Minibinder design against an Actinomycetes carrier domain-containing protein

A methionine juts from a helix of the target, a carrier domain-containing protein from Actinomycetes, at the head of a methionine ridge bordered by acidic side chains. The binder is a 92-residue miniprotein. All structures here are computed, and each effect on binding reflects how a modelled interface scores, with nothing measured.

Target sequence: MSADLSTIDDAVRDNLSRVLSKPVDPADFDPDRDLAEGYGLTSMQKVMFLMSACDDTGVALETFTEPDVAAMKTLRDVTDALAGAVAG

Starting binder: SKTYIYIKVGGEKYSLTLKKKSKEELERIMRALSKRIAYLYFNEKKEFGKKIVKVTIKEVKKISPNIRLFILNLILEDGEIKEKSIEIEYKN

Co-folded model of the target and the binder:
Amino acid sequence: MSADLSTIDDAVRDNLSRVLSKPVDPADFDPDRDLAEGYGLTSMQKVMFLMSACDDTGVALETFTEPDVAAMKTLRDVTDALAGAVAG
Amino acid sequence: SKTYIYIKVGGEKYSLTLKKKSKEELERIMRALSKRIAYLYFNEKKEFGKKIVKVTIKEVKKISPNIRLFILNLILEDGEIKEKSIEIEYKN
């Protein structure tokens, strides 16, 4: 199944909202805000949310290397990475 | 029709829920998860005062039918190798 960018964006936003300690409406996320500094996302929360987002969008959970995950700093980074994986 | 995954690392516990996975998929997921967690967790904690640049699996021990202990090599930026373990339990 191929997901388009808006479907991927929705999945990422929903999963991010779900893992954060304080609720944030998925629509309110700033896609360019640093996830750790701006939303308090921990490294472990990032792993959990990314694996759930991969699962939701049909991207293989093994697609991204450990350094790849570390380099994703914003919601846009995550959405772009997933979109690239779905396209490729 | 869900797969539940529970992780212990550094005295902390985490959980993850996924769509139901086959045994083969689950094995791949747990291996990737062990390396990914170790890389991020131990770098964030600055456990060794040096950056971890690669994680490999040294050994996987079957503690019980649904519990695996991952013994990992953490390769530091200077080539030094450290060992850590992560426990992953699953319910499928």

The ridge consists of target M44, M48 and M51, which the starting binder covers with strand residues I7, Y14 and L16 and helix residues L33, I37 and Y41. The same binder helix, its first, also reaches target V47, L61, V69 and the acidic E62 and E66. Binder L18, K19 and K21 gather around target D55.

1. R28→E and L33→K alter the binder's first helix, where R28 forms a salt bridge with target E62 and L33 rests against target M51. The design scores far below the start, which remains the running best. No reliable bound arrangement emerges. Glutamate could repel E62, and lysine would bring charge into a nonpolar patch, but their effects cannot be separated.

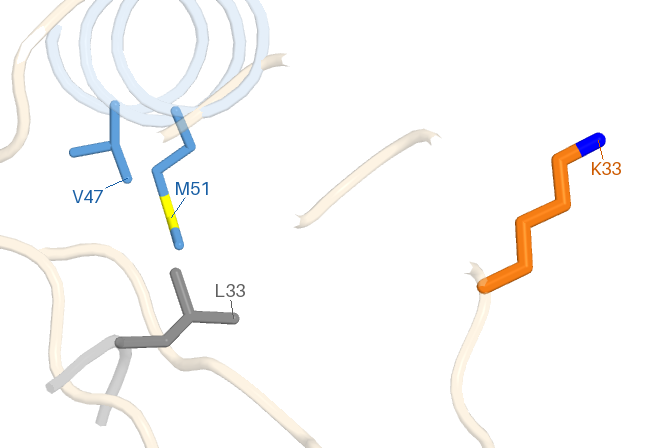
L33→K overlaid on the earlier pose, with the old side chain gray, the new one orange, and target V47 and M51 blue. Each close-up shows one of several predicted models, with close polar atoms joined by dashes; some don't hold up in repeat predictions, and the text doesn't count them.

2. L33→V shortens the same binder leucine that lies on target M51. It scores above the start and becomes the running best. Valine only grazes M51, but binder Y14 now meets target M48, L16 meets target S52, and K19 trades its packing against target D55 for a hydrogen bond to the D56 backbone. A smaller residue may let the neighbouring strand settle closer.

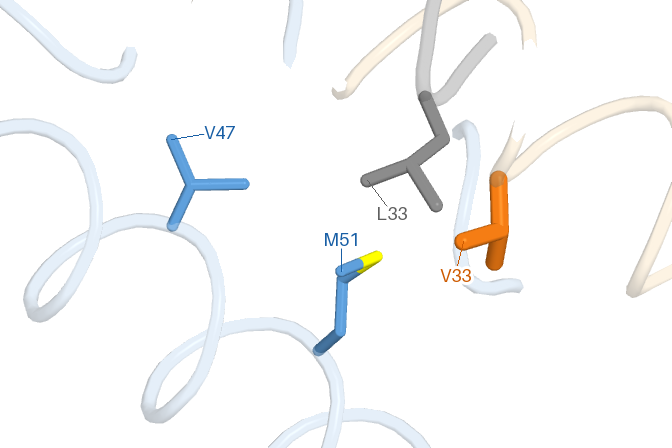
L33→V beside target V47 and M51.

3. Y39→F removes the hydroxyl from a binder helix tyrosine that leans on target E66. The design scores level with the running best, and the edit is dropped. Phenylalanine keeps the contact, which suggests that the ring matters more than the hydroxyl.

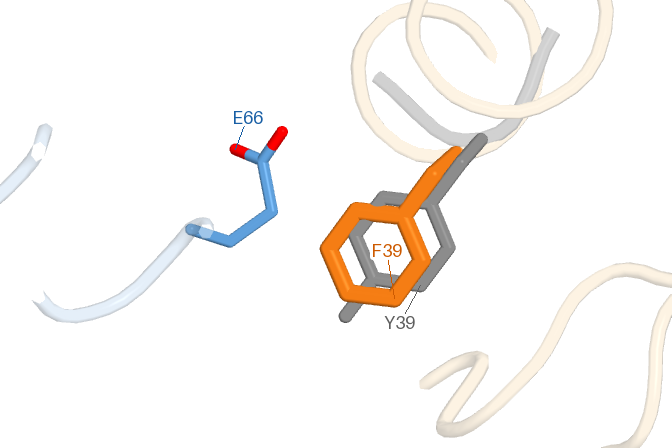
Y39→F beside target E66.

4. T17→S in the binder's second strand comes with R28→H in the helix. The T17 backbone hydrogen-bonds to target S52, while R28 has no lasting contact in the running best. Together they score far below it, and neither is kept. The binder can no longer be placed with confidence. Serine could make the same backbone bond, so the contacts do not explain this, although it favors a strand less than threonine does. The histidine may equally be responsible.

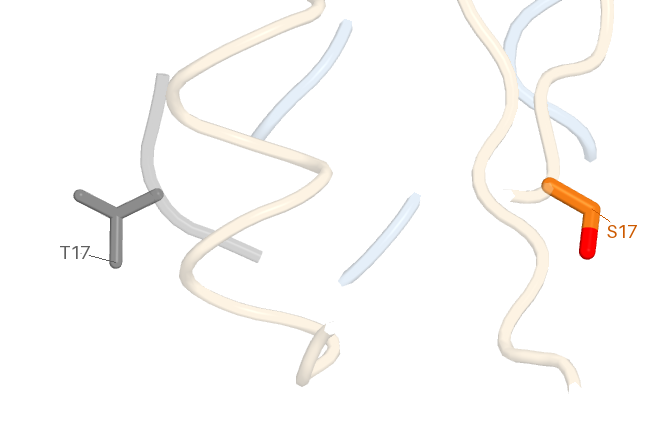
T17→S overlaid on the earlier pose, with no target residue near enough to draw.

5. K2→R and K91→I change the binder's first and fifth strands, where neither lysine holds on to the target. Scoring above the running best, this design takes its place. R2 forms a salt bridge with target D56, while I91 stays clear of the interface. Binder L40 shifts from target S43 to E66, and the hydrogen bonds from binder K19 to target D56 and binder E44 to target S43 disappear. The new bridge is a plausible cause, though neither edit is tested alone.

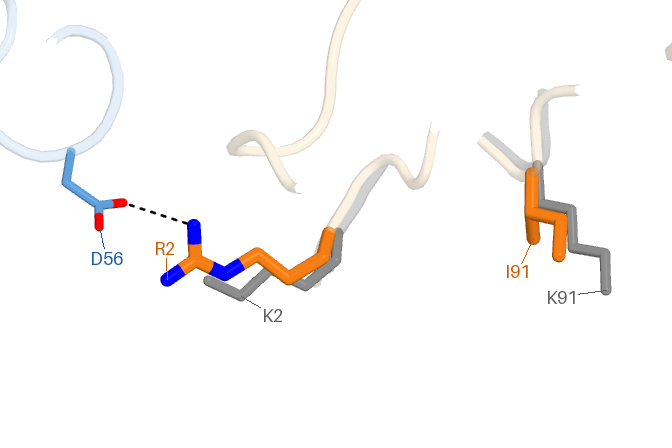
K2→R and K91→I, with target D56.

6. K19→E reverses the charge of a binder strand residue that bonds to target D55 through its backbone and lies against D56. The design scores below the running best, so lysine stays. The backbone bond survives, but the new carboxylate sits near both aspartates, and binder Y41 loses target M44. Repulsion from this acidic pair probably contributes, at least in this pose.

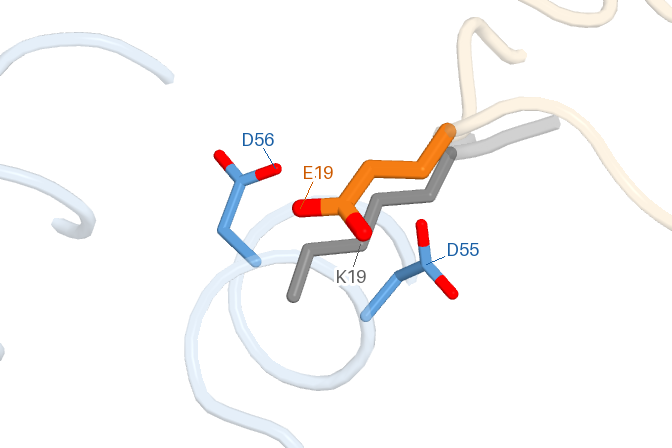
K19→E beside target D55 and D56.

7. S15→L replaces a binder strand serine that brushes target M48, and R28→N replaces the arginine, here bridged to target E62. The pair scores about even with the running best and is not carried forward. Leucine likewise only brushes M48, and asparagine finds no stable partner. Binder L40 and Y41 lose target M44, while binder E44 regains target S43. The E62 bridge appears dispensable, unless other changes offset its loss.

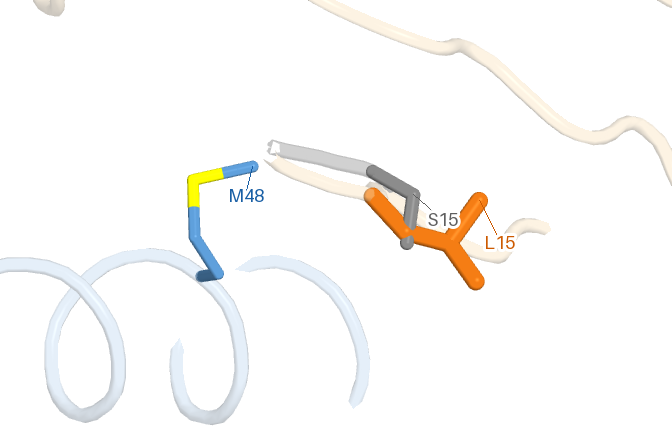
S15→L beside target M48.

8. I29→Y puts an aromatic ring where a binder helix isoleucine sits against target L61. This scores below the running best and is set aside. Tyrosine makes only glancing contact with target M51 and L61. Despite added hydrogen bonds elsewhere, binder L16, R28 and R36 lose their contacts with target S52, E62 and V47, respectively. The ring probably fits poorly and unsettles its neighbours.

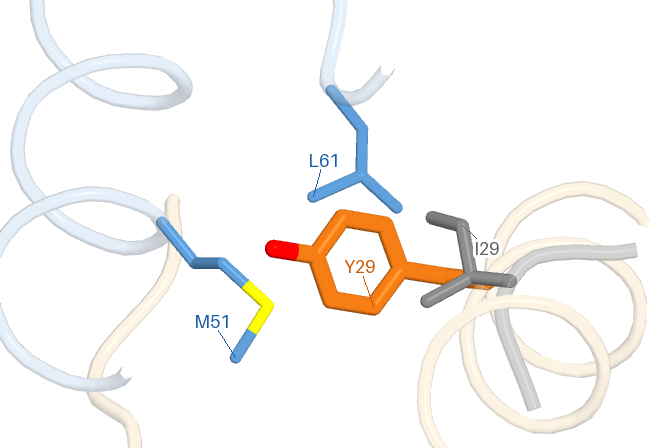
I29→Y beside target M51 and L61.

9. K21→H in a binder loop and R28→H in the helix replace residues that form salt bridges with target D55 and E62, respectively. The design scores far below the running best, and both edits are discarded. No convincing complex is predicted. Histidine is mostly neutral and would sustain either bridge poorly. R28→H also appears in design 4, which casts suspicion on it, but it is never isolated, and design 7 argues against lost charge at 28 as the whole explanation.

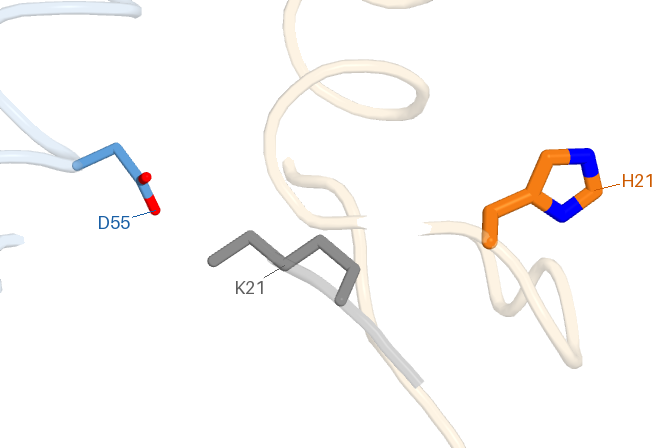
K21→H overlaid on the earlier pose, beside target D55.

10. Y39→N puts a small polar residue in place of the binder tyrosine, which at this stage only skims target E66. It scores far below the running best, and tyrosine is retained. The binding pose becomes uncertain, an effect that so light a contact does not explain. Since phenylalanine is tolerated, the ring may support the local structure, and asparagine is also a poor helix former.

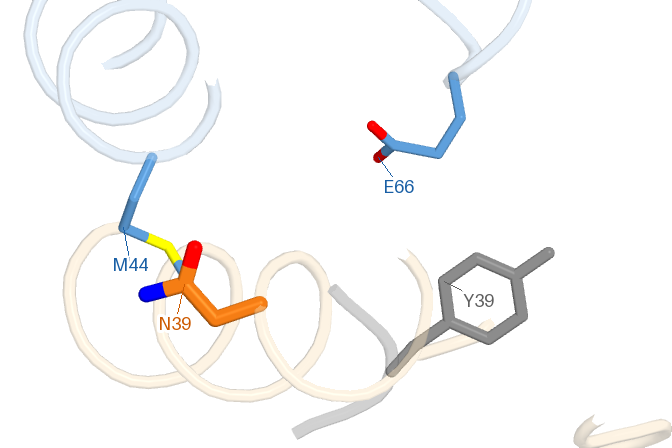
Y39→N overlaid on the earlier pose, with target M44 and E66.

11. R36→I replaces a binder helix arginine that touches target V47, hydrogen-bonds to the backbone of L61 and F64, and pairs with E66. The design scores far above the running best and succeeds it. Isoleucine nestles against target L61 and V69. Binder V9, L18 and K19 gain packing with target M44, M51 and D55, respectively, while the R2 bridge to target D56 and the strand's contacts with target S52 lapse. A compact hydrophobe likely suits this nonpolar patch better than a charged group, which is costly to take out of water even when it finds partners.

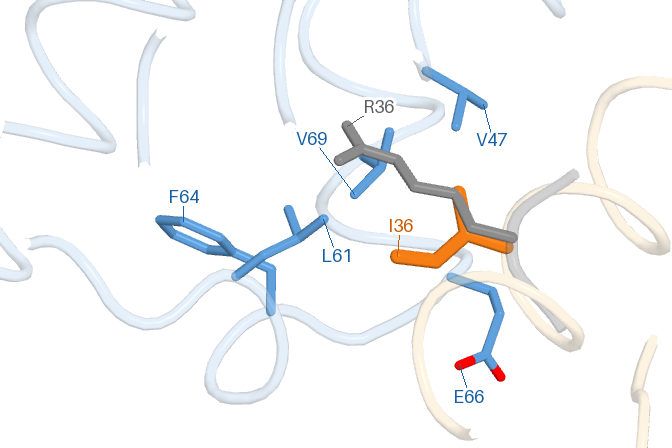
R36→I with the old binder overlaid on the new pose, among target V47, L61, F64, E66 and V69.

12. V33→L restores the binder's original leucine where valine now rests on target M51. The result scores on a par with the running best, so valine stays. Leucine reaches both M51 and target L61, and binder I29 also meets M51. The advantage of valine in design 2 seems to depend on its surroundings, which now include I36.

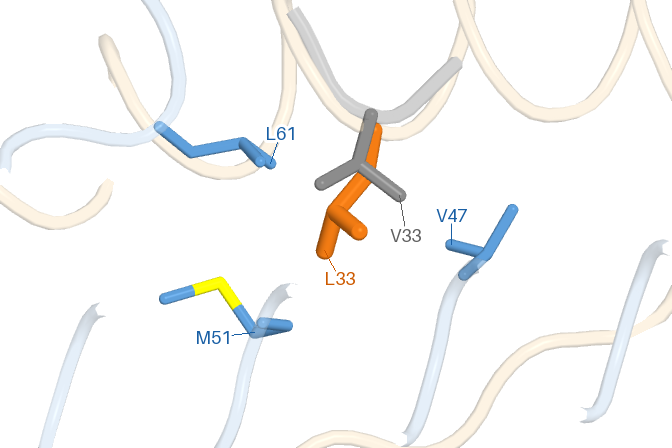
V33→L beside target V47, M51 and L61.

13. K54→E reverses a charge on the binder's third strand, at a position with no persistent target contact. The design scores much the same as the running best and is not adopted. Glutamate makes no contact either, which probably explains the indifference.

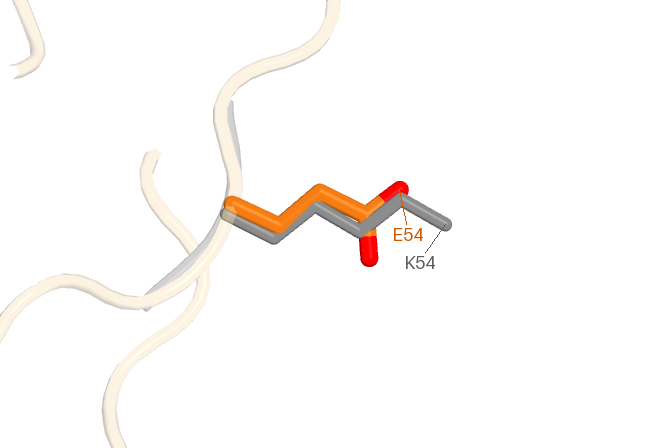
K54→E, with no target residue near enough to draw.

14. V55→Y enlarges a residue of the binder's third strand that just reaches target E66. It scores below the running best, which keeps valine. Tyrosine lies against E66 and hydrogen-bonds to it, while binder L40 loses target V69. A polar bond at the rim may be poor compensation for that nonpolar contact.

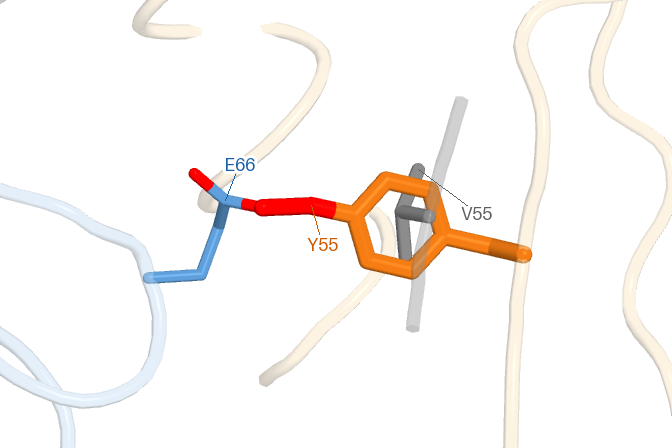
V55→Y beside target E66.

15. V33→A and Y41→F trim binder helix residues that touch target M51 and M44, respectively. The design scores level with the running best, and neither edit is kept. Both smaller residues hold their partners. Binder I7 gains target M44 and A32 gains target L61, while L18 loses M51. Nearby packing seems able to adjust to these nonpolar replacements.

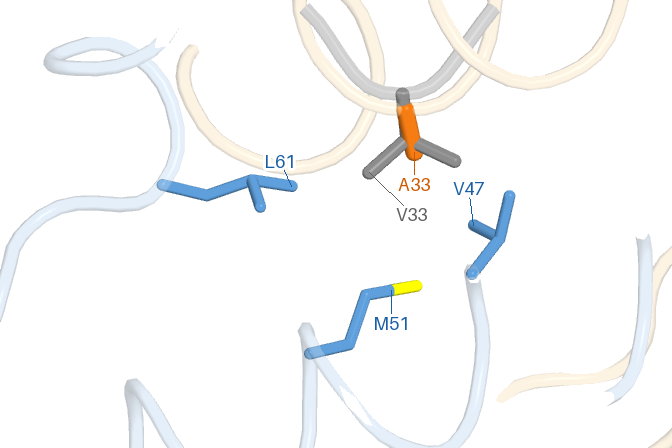
V33→A beside target V47, M51 and L61.

16. K19→E returns, this time with R28→K. Binder K19 now lies against target D55 and bonds to it through the backbone, and R28 bridges to target E62. With a score close to that of the running best, the pair is left behind. E19 keeps both kinds of D55 contact despite the like charge, and K28 touches E62 without a salt bridge. Unlike in design 6, E19 is not close to the charge of target D56, which may soften the penalty, though the background and the accompanying edit also differ.

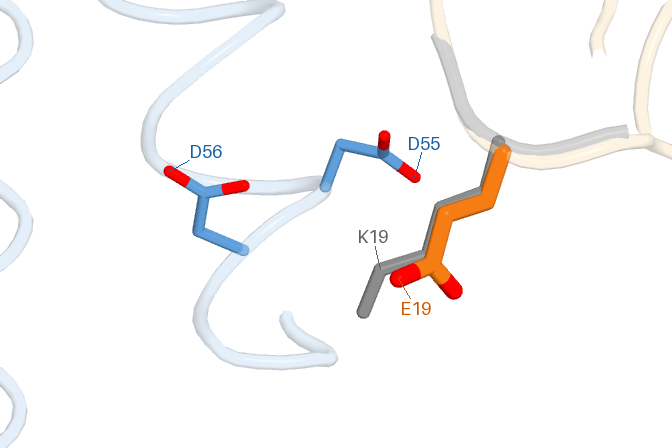
K19→E beside target D55 and D56.

17. Y41→K exchanges the binder ring that covers target M44 for a flexible, charged chain. The design scores far below the running best and is rejected. It yields no dependable pose. Because phenylalanine is accepted here in design 15, the likely need is a nonpolar face against the methionine.

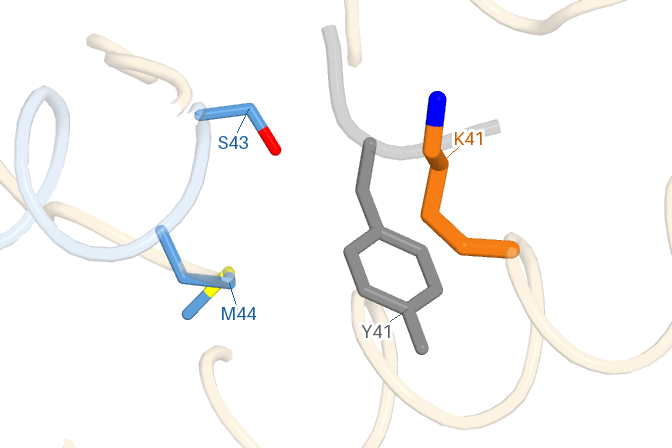
Y41→K overlaid on the earlier pose, with target S43 and M44.

18. S64→G removes a side chain from the binder's third strand that has no stable contact with the target. It scores neither clearly above nor below the running best, and serine stays. Glycine also makes no contact, so the interface is presumably unaffected.

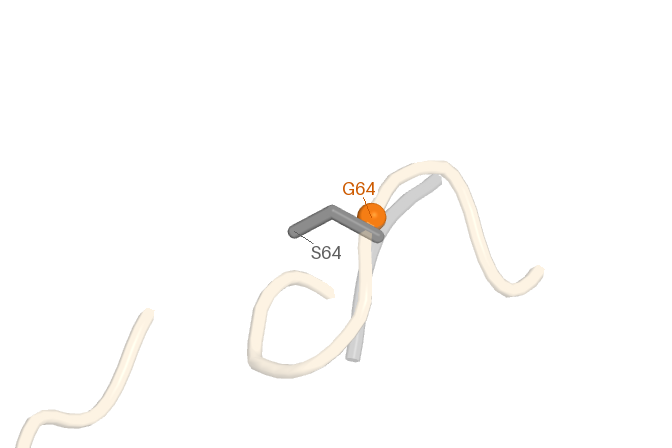
S64→G, with no target residue near enough to draw.

19. I36→M substitutes a longer, unbranched chain for the binder isoleucine seated on target L61 and V69. This design scores far below the running best, so isoleucine remains. The prediction gives no trustworthy placement from which to read contacts. Hydrophobicity alone is apparently insufficient: methionine, like arginine, is long and flexible, and the site may need isoleucine's compact, branched shape.

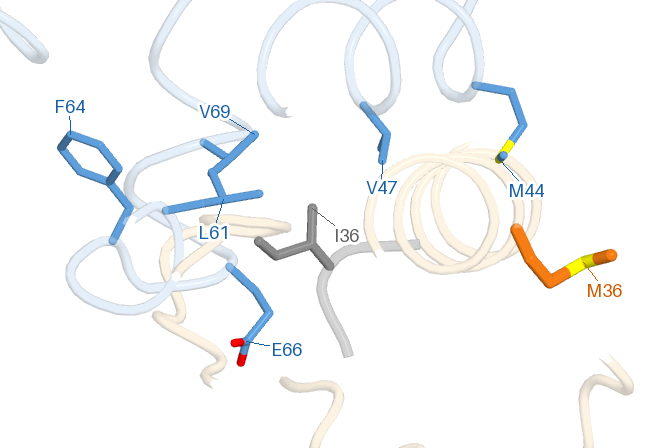
I36→M overlaid on the earlier pose, among target M44, V47, L61, F64, E66 and V69.

The best overall is design 11, which carries K2→R, L33→V, R36→I and K91→I. It scores far above the start, and its interface is predicted with confidence.

Final binder: SRTYIYIKVGGEKYSLTLKKKSKEELERIMRAVSKIIAYLYFNEKKEFGKKIVKVTIKEVKKISPNIRLFILNLILEDGEIKEKSIEIEYIN

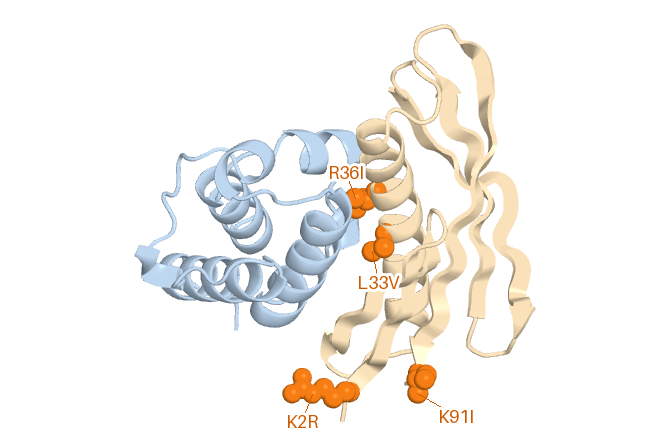
The final complex, with the target pale blue, the binder pale orange, and side chains that differ from the start as orange spheres.

The predictions favor a closely fitted nonpolar face over the target's methionine ridge and the adjoining V47, L61 and V69. The clearest preference is for isoleucine at binder position 36, against target L61 and V69, where both arginine and methionine fare far worse. Binder V9, Y14, L16, L18, V33, I37 and Y41 cover the methionines. With I36 present, position 33 accepts valine, leucine or, in a paired edit, alanine. Aromatic rings are favored at binder 39, by target E66, P67 and A70, and at binder 41, on target M44, and their hydroxyls appear optional.

At the acidic rim, the modelled binder holds target D55 through the K19 backbone and a K21 salt bridge, and target E62 through R28. At the other end, binder E44 hydrogen-bonds to target S43. Individual salt bridges appear less important than fit, since paired edits that put asparagine or lysine at 28 change little. The predictions argue against tyrosine at binder 29 or 55, asparagine at 39, lysine at 41, and an acid at 19 when it faces both target aspartates. Histidine at 21 or 28, glutamate at 28, lysine at 33 and serine at 17 also merit caution, although each appears only alongside another edit.